# Designing a minibinder for a Pedobacter RNA-binding protein

The target, an RNP-1 like RNA-binding protein from Pedobacter, or possibly one domain of it: MSIKLFVAGLPHNMTEIELLELFSNHVLVHELNIVKEGTRSLCYGFVQVQNQAFAQRAIDALNGKLIDNRKLVVRLANEKNPARTY

The starting minibinder, 94 residues long: SELYQELQREILRLARRLSKIARLPVSKETKELFEKESENILEEFIRIKEKILEKAESEEEKKEIEELAKSGAIQLGLFAKLIAEKLEEFLKNQ

The predicted pose of the binder on its target:
């Protein structure tokens, strides 16, 4: 069963490929997206990983990390508000 | 197991080959390279998976390897999809 992570504090110019590269150094990624309004990044998104152990590994490795002078937030997504995306 | 770790390392290596293409300038030449390289990567992944499965001795080990291979294929496919979308978006605007 996949585990969904909320990711925020992304640089405005970070691409989904770059986000995937960042996470794939630590865990296998099944799905991800960066939330956008038109072409503008809203600087947050979601990453789905295989299991809870991978989710915790990603949090331990990446939460709080500085990327382009922005502090990355990585945490479990709330079940009350599962992301709806197009 | 050692076979599981071997497959993990190979999945990461193949993903990094795709990532290198994403760093190239977007062009018709890069699109052609991506199409060829992604096909080569898929073929190599299949060969590596089959080779590792042939070494597995128990049904439990085979099942673990197959599940890892499935996750690896999903990740490789995600890389390829995102790169393809980037290349298509550029060429559409030409």
């Amino acid at each position: 069963m996949s585990i969904k992570l909320f990711v925020a504090g992304l640089p405005h110019n970070m691409t989904e490929i770059e986000l995937l590269e960042l996470f794939s150094n630590h865990v296998l990624v099944h799905e991800l997206n960066i939330v956008k309004e038109g072409t503008r990044s809203l600087c947050y998104g979601f990453v789905q990983v295989q299991n809870q152990a991978f989710a915790q590994r990603a949090i331990d490795a990446l939460n709080g990390k500085l990327i382009d002078n922005r502090k990355l937030v990585v945490r479990l997504a709330n079940e009350k508000n599962p992301a709806r995306t197009y | 197991s050692e076979l599981y770790q071997e497959l993990q390392r190979e999945i990461l290596r193949l993903a990094r080959r795709l990532s290198k293409i994403a760093r190239l300038p977007v062009s018709k030449e890069t699109k052609e390279l991506f199409e060829k390289e992604s096909e080569n990567i898929l073929e190599e992944f299949i060969r590596i998976k089959e080779k590792i499965l042939e070494k597995a001795e128990s049904e439990e080990e085979k099942k673990e390897i197959e599940e890892l291979a499935k996750s690896g294929a999903i990740q490789l496919g995600l890389f390829a999809k995102l790169i393809a979308e980037k290349l298509e978006e550029f060429l559409k605007n030409q």

The site spans a target helix carrying Glu16, Ile17, Leu20, Glu21 and Ser24, and a loop and strand running through target Leu28 to Leu32. Binder helix 3 lies across both, while helix 1 offers Ser19 and Arg23 to target Glu21. Below, residues are the binder's unless called the target's.

Every structure and outcome here reflects how a predictive model sees the interface, with nothing measured at the bench. Each mutant is compared with its parent, the best design so far.

## S71N, L78A and F79L

What happens when S71N, L78A and F79L reshape helix 3? Predicted binding is far weaker. In the parent, Ser71 hydrogen-bonds to target His30, while Leu78 and Phe79 both rest against target Leu20. The mutant cannot be placed reliably. Shrinking two hydrophobic side chains may leave a gap, though no single substitution can be blamed.

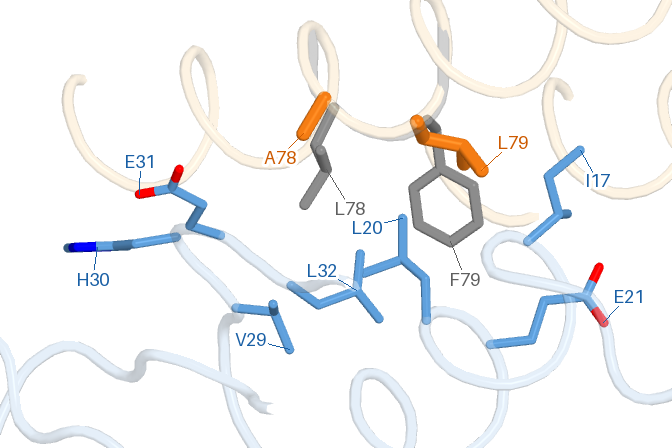
L78A and F79L are overlaid on the parent's pose, with old side chains gray, new ones orange, and target residues including Leu20, Glu31 and Leu32 blue. Throughout, dashed lines are the polar contacts of just the one model drawn; some don't hold up in repeat predictions, and the text doesn't count them.

## S19A

Does removing one hydroxyl with S19A matter? It is expected to reduce affinity. Ser19 hydrogen-bonds to target Glu21, which alanine's methyl group cannot do. That loss is a plausible cause, although the mutant's position is uncertain.

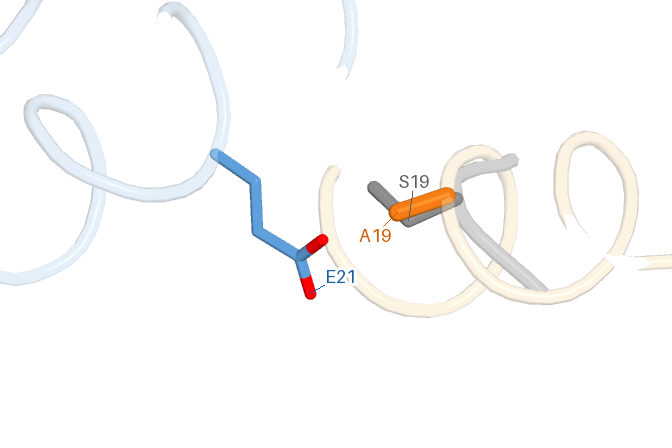
S19A is shown beside target Glu21.

## F79Y

And adding a hydroxyl, with F79Y? The predicted effect is strongly negative. Phe79 lies against target Leu20, Glu21 and Ser24, and with tyrosine no dependable arrangement emerges. Perhaps the hydroxyl lacks room, or must shed water without finding a partner.

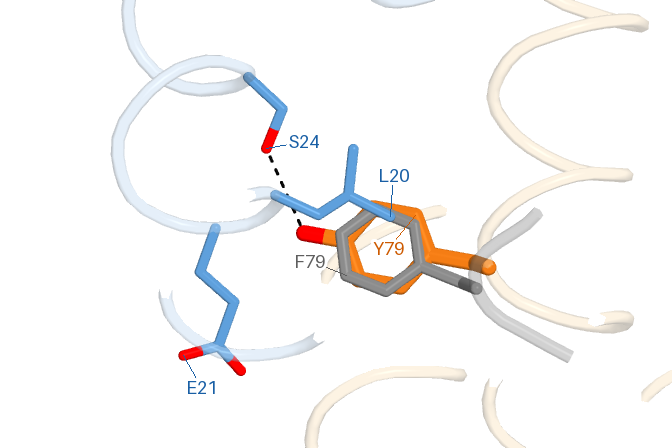
F79Y appears with target Leu20, Glu21 and Ser24.

## R23L, F79L and K86Q

How do R23L, F79L and K86Q fare together? Predicted binding is weaker. The substitutions remove Arg23's salt bridge to target Glu21, the ring at 79, and a lysine that grazes target Ile17. The new geometry is unresolved, but losing positive charge near an acidic helix could contribute.

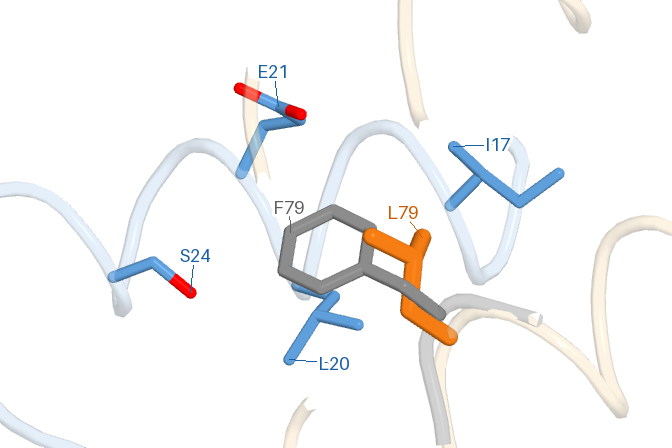
F79L is drawn with target Ile17, Leu20, Glu21 and Ser24.

## A22I, R23M and I83V

What follows from A22I, R23M and I83V? They are expected to reduce affinity greatly. In the parent, Ala22 sits against target Ile17 and Ile83 brushes it. Isoleucine at 22 might crowd that spot, and methionine cannot replace Arg23's salt bridge, but without a trustworthy complex both remain conjectures.

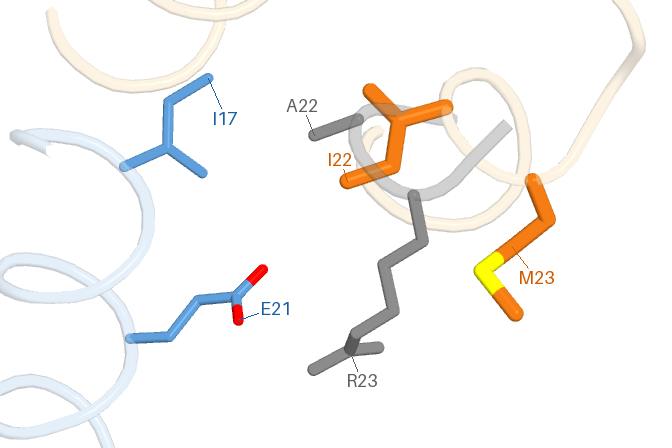
A22I and R23M are shown near target Ile17 and Glu21.

## L12H, F79I and L82I

Where do L12H, F79I and L82I lead? To much weaker predicted binding, with no settled placement. Leu12 only skims target Ser24, whereas Phe79 and Leu82 cover the target helix, the latter at target Glu16 and Ile17. Isoleucine branches close to the backbone and may fit these surfaces poorly.

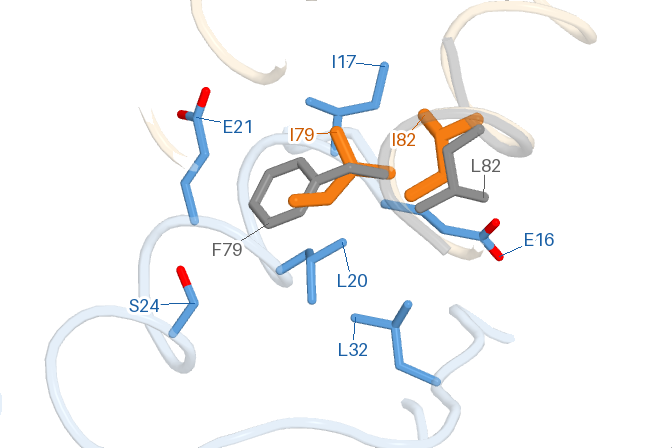
L82I and F79I are overlaid on the parent's pose near target Glu16, Ile17, Leu20 and Glu21.

## I11H, S71T and F79L

What about I11H and S71T alongside F79L? The predicted effect is large and negative. Ile11 lightly meets target Leu28, and Ser71 contacts target Leu28 and His30; their replacements cannot be located with confidence. Every mutant carrying F79L has lost ground, suggesting that the ring matters, though that substitution is never isolated.

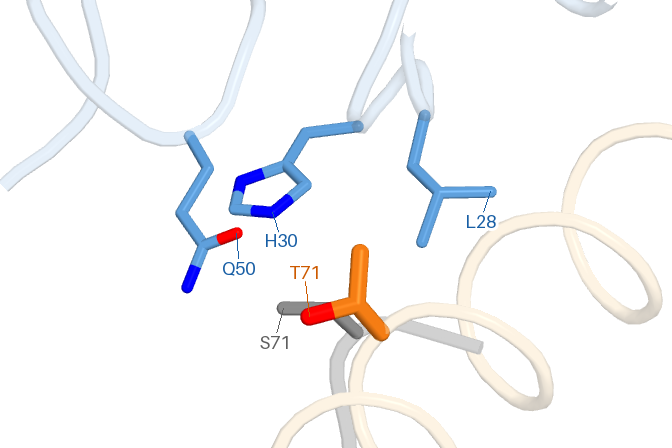
S71T appears with target Leu28, His30 and Gln50.

## L82V

How much difference does one carbon make in L82V? Predicted binding is far weaker, and the docking becomes uncertain. Valine probably cannot reproduce leucine's reach to target Glu16 and Ile17, and it is also less suited to a helix.

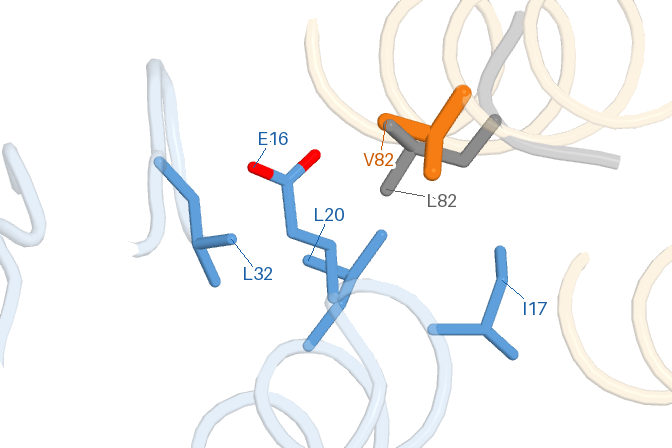
L82V is drawn with target Glu16, Ile17, Leu20 and Leu32.

## L12F

What does an aromatic ring do in L12F? It is expected to enhance affinity greatly, and this mutant replaces the starting design as the parent. Leu12 grazes target Ser24, while Phe12 grazes target Ser24 and Asn25. The broader side chain may cover this edge better, but such faint contacts hardly explain the size of the gain.

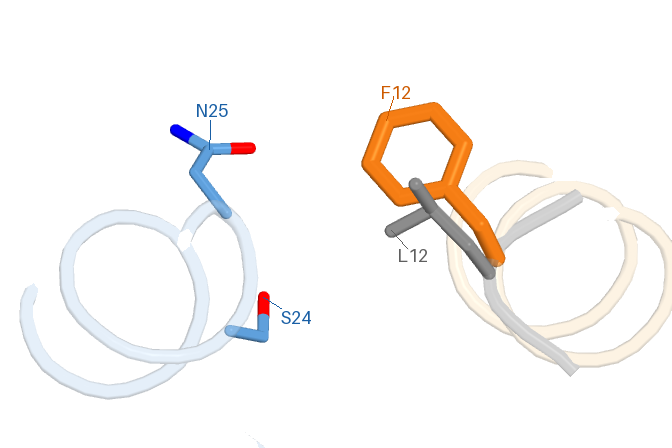
L12F is shown beside target Ser24 and Asn25.

## S19A with Phe12 present

Does S19A behave differently in the new parent? No, the predicted effect is again negative. This time the complex is interpretable: Ala19 still lies against target Glu21, but the hydrogen bond is gone. That supports a role for the hydroxyl itself.

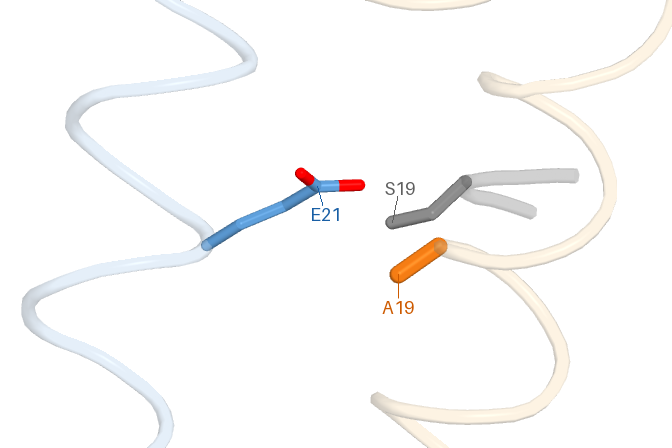
S19A appears next to target Glu21.

## K20E, V26I and S71G

What comes of K20E, V26I and S71G? The combination is expected to reduce affinity. Positions 20 and 26 have no lasting target contact before or after. Gly71 gives up serine's hydrogen bond to target His30, and Ser19's bond to target Glu21 also disappears. Either loss could matter, as could the added negative charge.

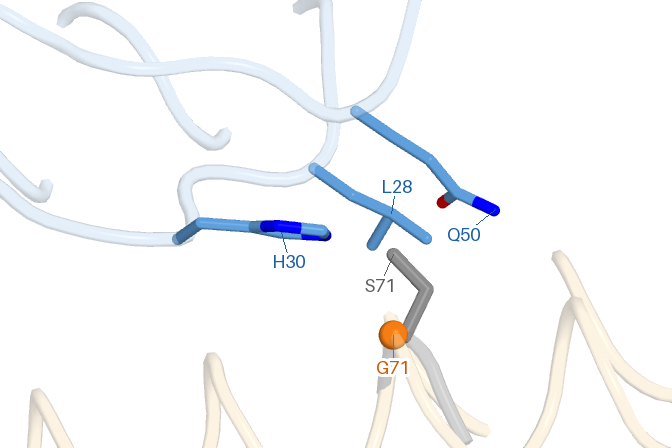
S71G is drawn with target Leu28, His30 and Gln50.

## G72L, L78M and I83F

How does the interface respond to G72L, L78M and I83F? Predicted binding is much weaker, with no convincing placement. Gly72 and Ile83 lie at the fringes of target Leu28 and Ile17, respectively, so extra bulk may collide there. Methionine may also disturb Leu78's fit against target Leu20, Val29 and Glu31.

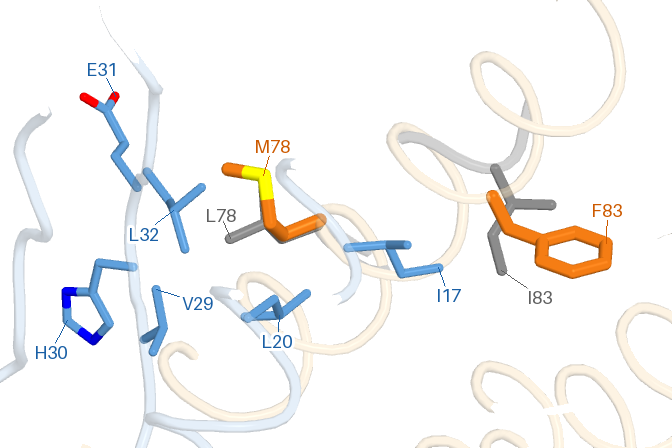
L78M and I83F are shown with target residues including Ile17, Leu20, Val29 and Glu31.

## L68A, I74E and F79K

What if L68A accompanies two new charges, I74E and F79K? The predicted effect is sharply negative, and the complex is poorly defined. In the parent, Leu68 brushes target Leu28, Ile74 leans on target His30, and Phe79 covers target Leu20. Burying charges where hydrophobic side chains sat is probably costly.

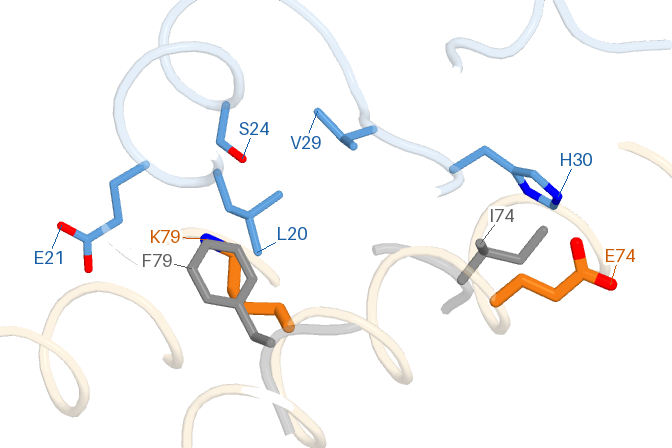
F79K and I74E appear near target Leu20, Glu21, Ser24 and His30.

## I11L, R16T and I74L

Do I11L, R16T and I74L shift the balance? Predicted binding is essentially unchanged, and the parent stays. The leucines preserve the isoleucines' contacts with target Leu28 and His30, and Ser71 gains packing against the latter. Arg16, bonded to target Asn25 at the start, has no steady partner in this parent, and neither does Thr16.

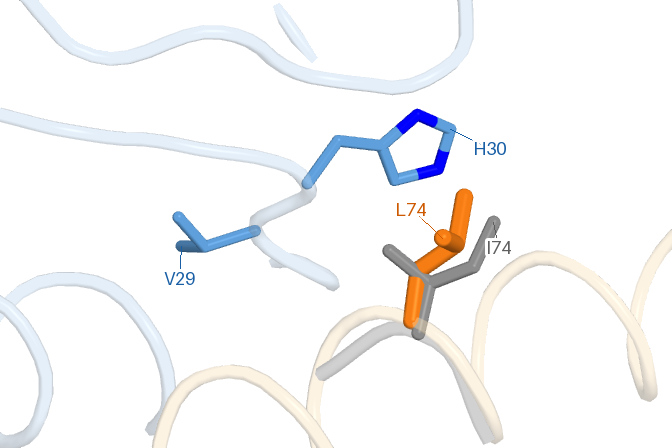
I74L is drawn beside target Val29 and His30.

## E67Q

What does neutralizing one charge with E67Q do? It is expected to reduce affinity. Glutamate and glutamine both make only glancing contact with target Gln50, so the contacts leave this result unexplained.

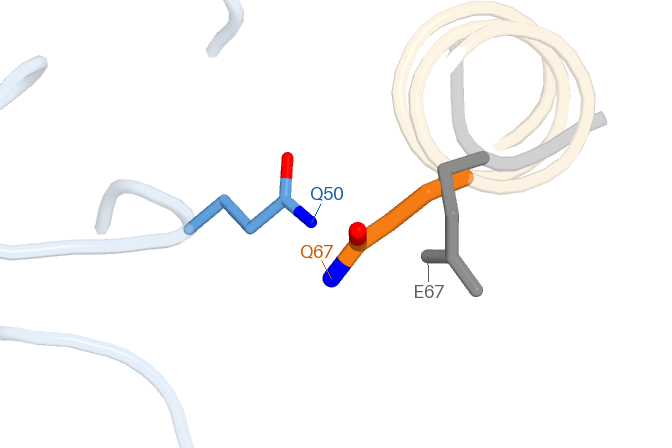
E67Q is shown with target Gln50.

## Q8L, L18M and S27A

What should we expect from Q8L, L18M and S27A? Predicted binding is stronger, and all three are carried forward. None of the old residues holds a target contact, and among the new ones only Leu8 reaches across, brushing target Arg57. Ile11 now settles against target Leu28, and Phe12 against target Ser24 and His26, while target Glu21 loses Ser19's hydrogen bond and Phe79's packing. Helix 1 may be seated better overall.

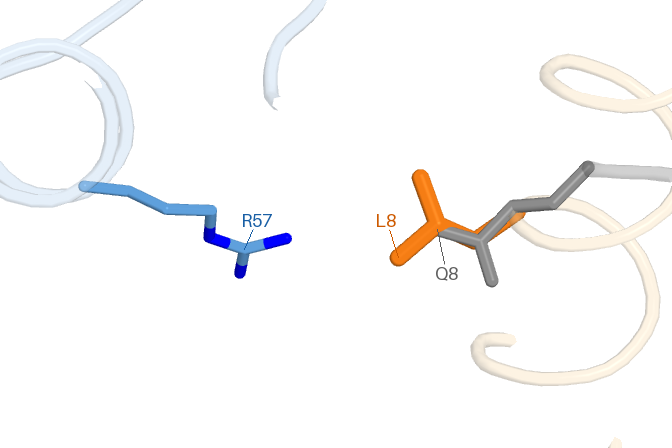
Q8L appears beside target Arg57.

## R23H, A56V and S71G

Which way do R23H, A56V and S71G move things? The predicted effect is positive, making this mutant the parent. His23 exchanges arginine's salt bridge for a hydrogen bond and packing with target Glu21, and Ser19 regains its bond there. Position 56 remains without steady contact.

Gly71 loses serine's bond to target His30, and Phe12 loses packing against target Ser24 and Asn25. However, Glu67's backbone now bonds to target Gln50, and Leu68 meets target Phe54. Glycine may let helix 3 approach more closely, but S71G also appeared in a mutant that fell behind, so any benefit seems to depend on context.

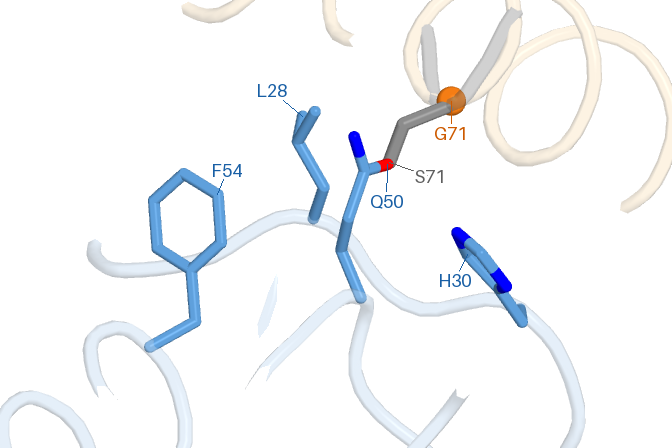
S71G is drawn with target Leu28, His30, Gln50 and Phe54.

## A15I, S19N and I74M

How do A15I, S19N and I74M compare? They are expected to reduce affinity greatly. Asn19 and Met74 retain their predecessors' contacts with target Glu21 and His30, while Ile15 loses alanine's faint touch on target Ser24. Leu8 and Leu68 no longer pack against target Phe54, and Phe12 trades target His26 for target Leu28. Although Gln75 gains a bond to target Ser24, the pattern suggests an unfavorable shift in seating.

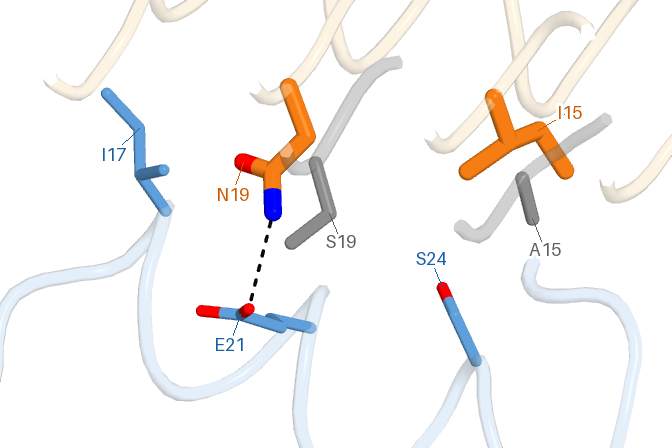
S19N and A15I are shown with target Ile17, Glu21 and Ser24.

## What the target wants

The best design carries Q8L, L12F, L18M, R23H, S27A, A56V and S71G, and its predicted binding is far stronger than the starting design's.

Its sequence: SELYQELLREIFRLARRMSKIAHLPVAKETKELFEKESENILEEFIRIKEKILEKVESEEEKKEIEELAKGGAIQLGLFAKLIAEKLEEFLKNQ

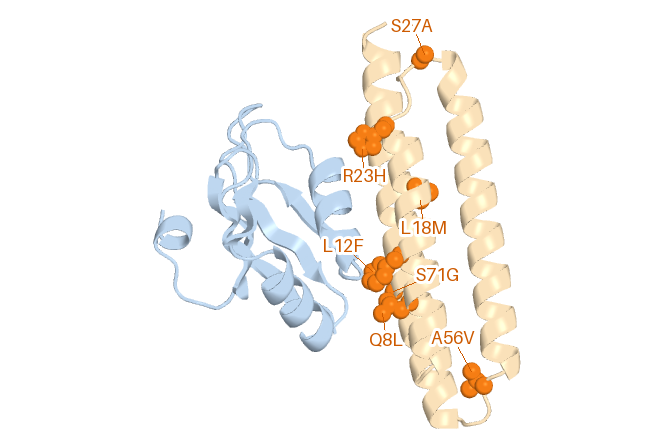
The final complex shows the target in pale blue and the binder in pale orange, with side chains that differ from the start as orange spheres.

The predictions favor a hydrophobic face on helix 3, with Leu78, Phe79 and Leu82 gathered around target Leu20. Isoleucine or leucine at 74 suits target His30, while Gln75, never varied, bonds to the backbone of target Val29.

On helix 1, they favor phenylalanine at 12, the only substitution shown to help on its own, which ends up against target His26 and Val27. Hydrogen-bonding side chains at 19 and 23 serve target Glu21. Leu8, Ile11 and Leu68 extend the nonpolar contact across target Leu28 and Phe54, though their separate contributions are unknown.

The clearest things to avoid are tyrosine at 79, valine at 82, alanine at 19 and glutamine at 67, each of which weakens predicted binding by itself. The combined substitutions also suggest keeping the ring at 79 and keeping charges off the hydrophobic face.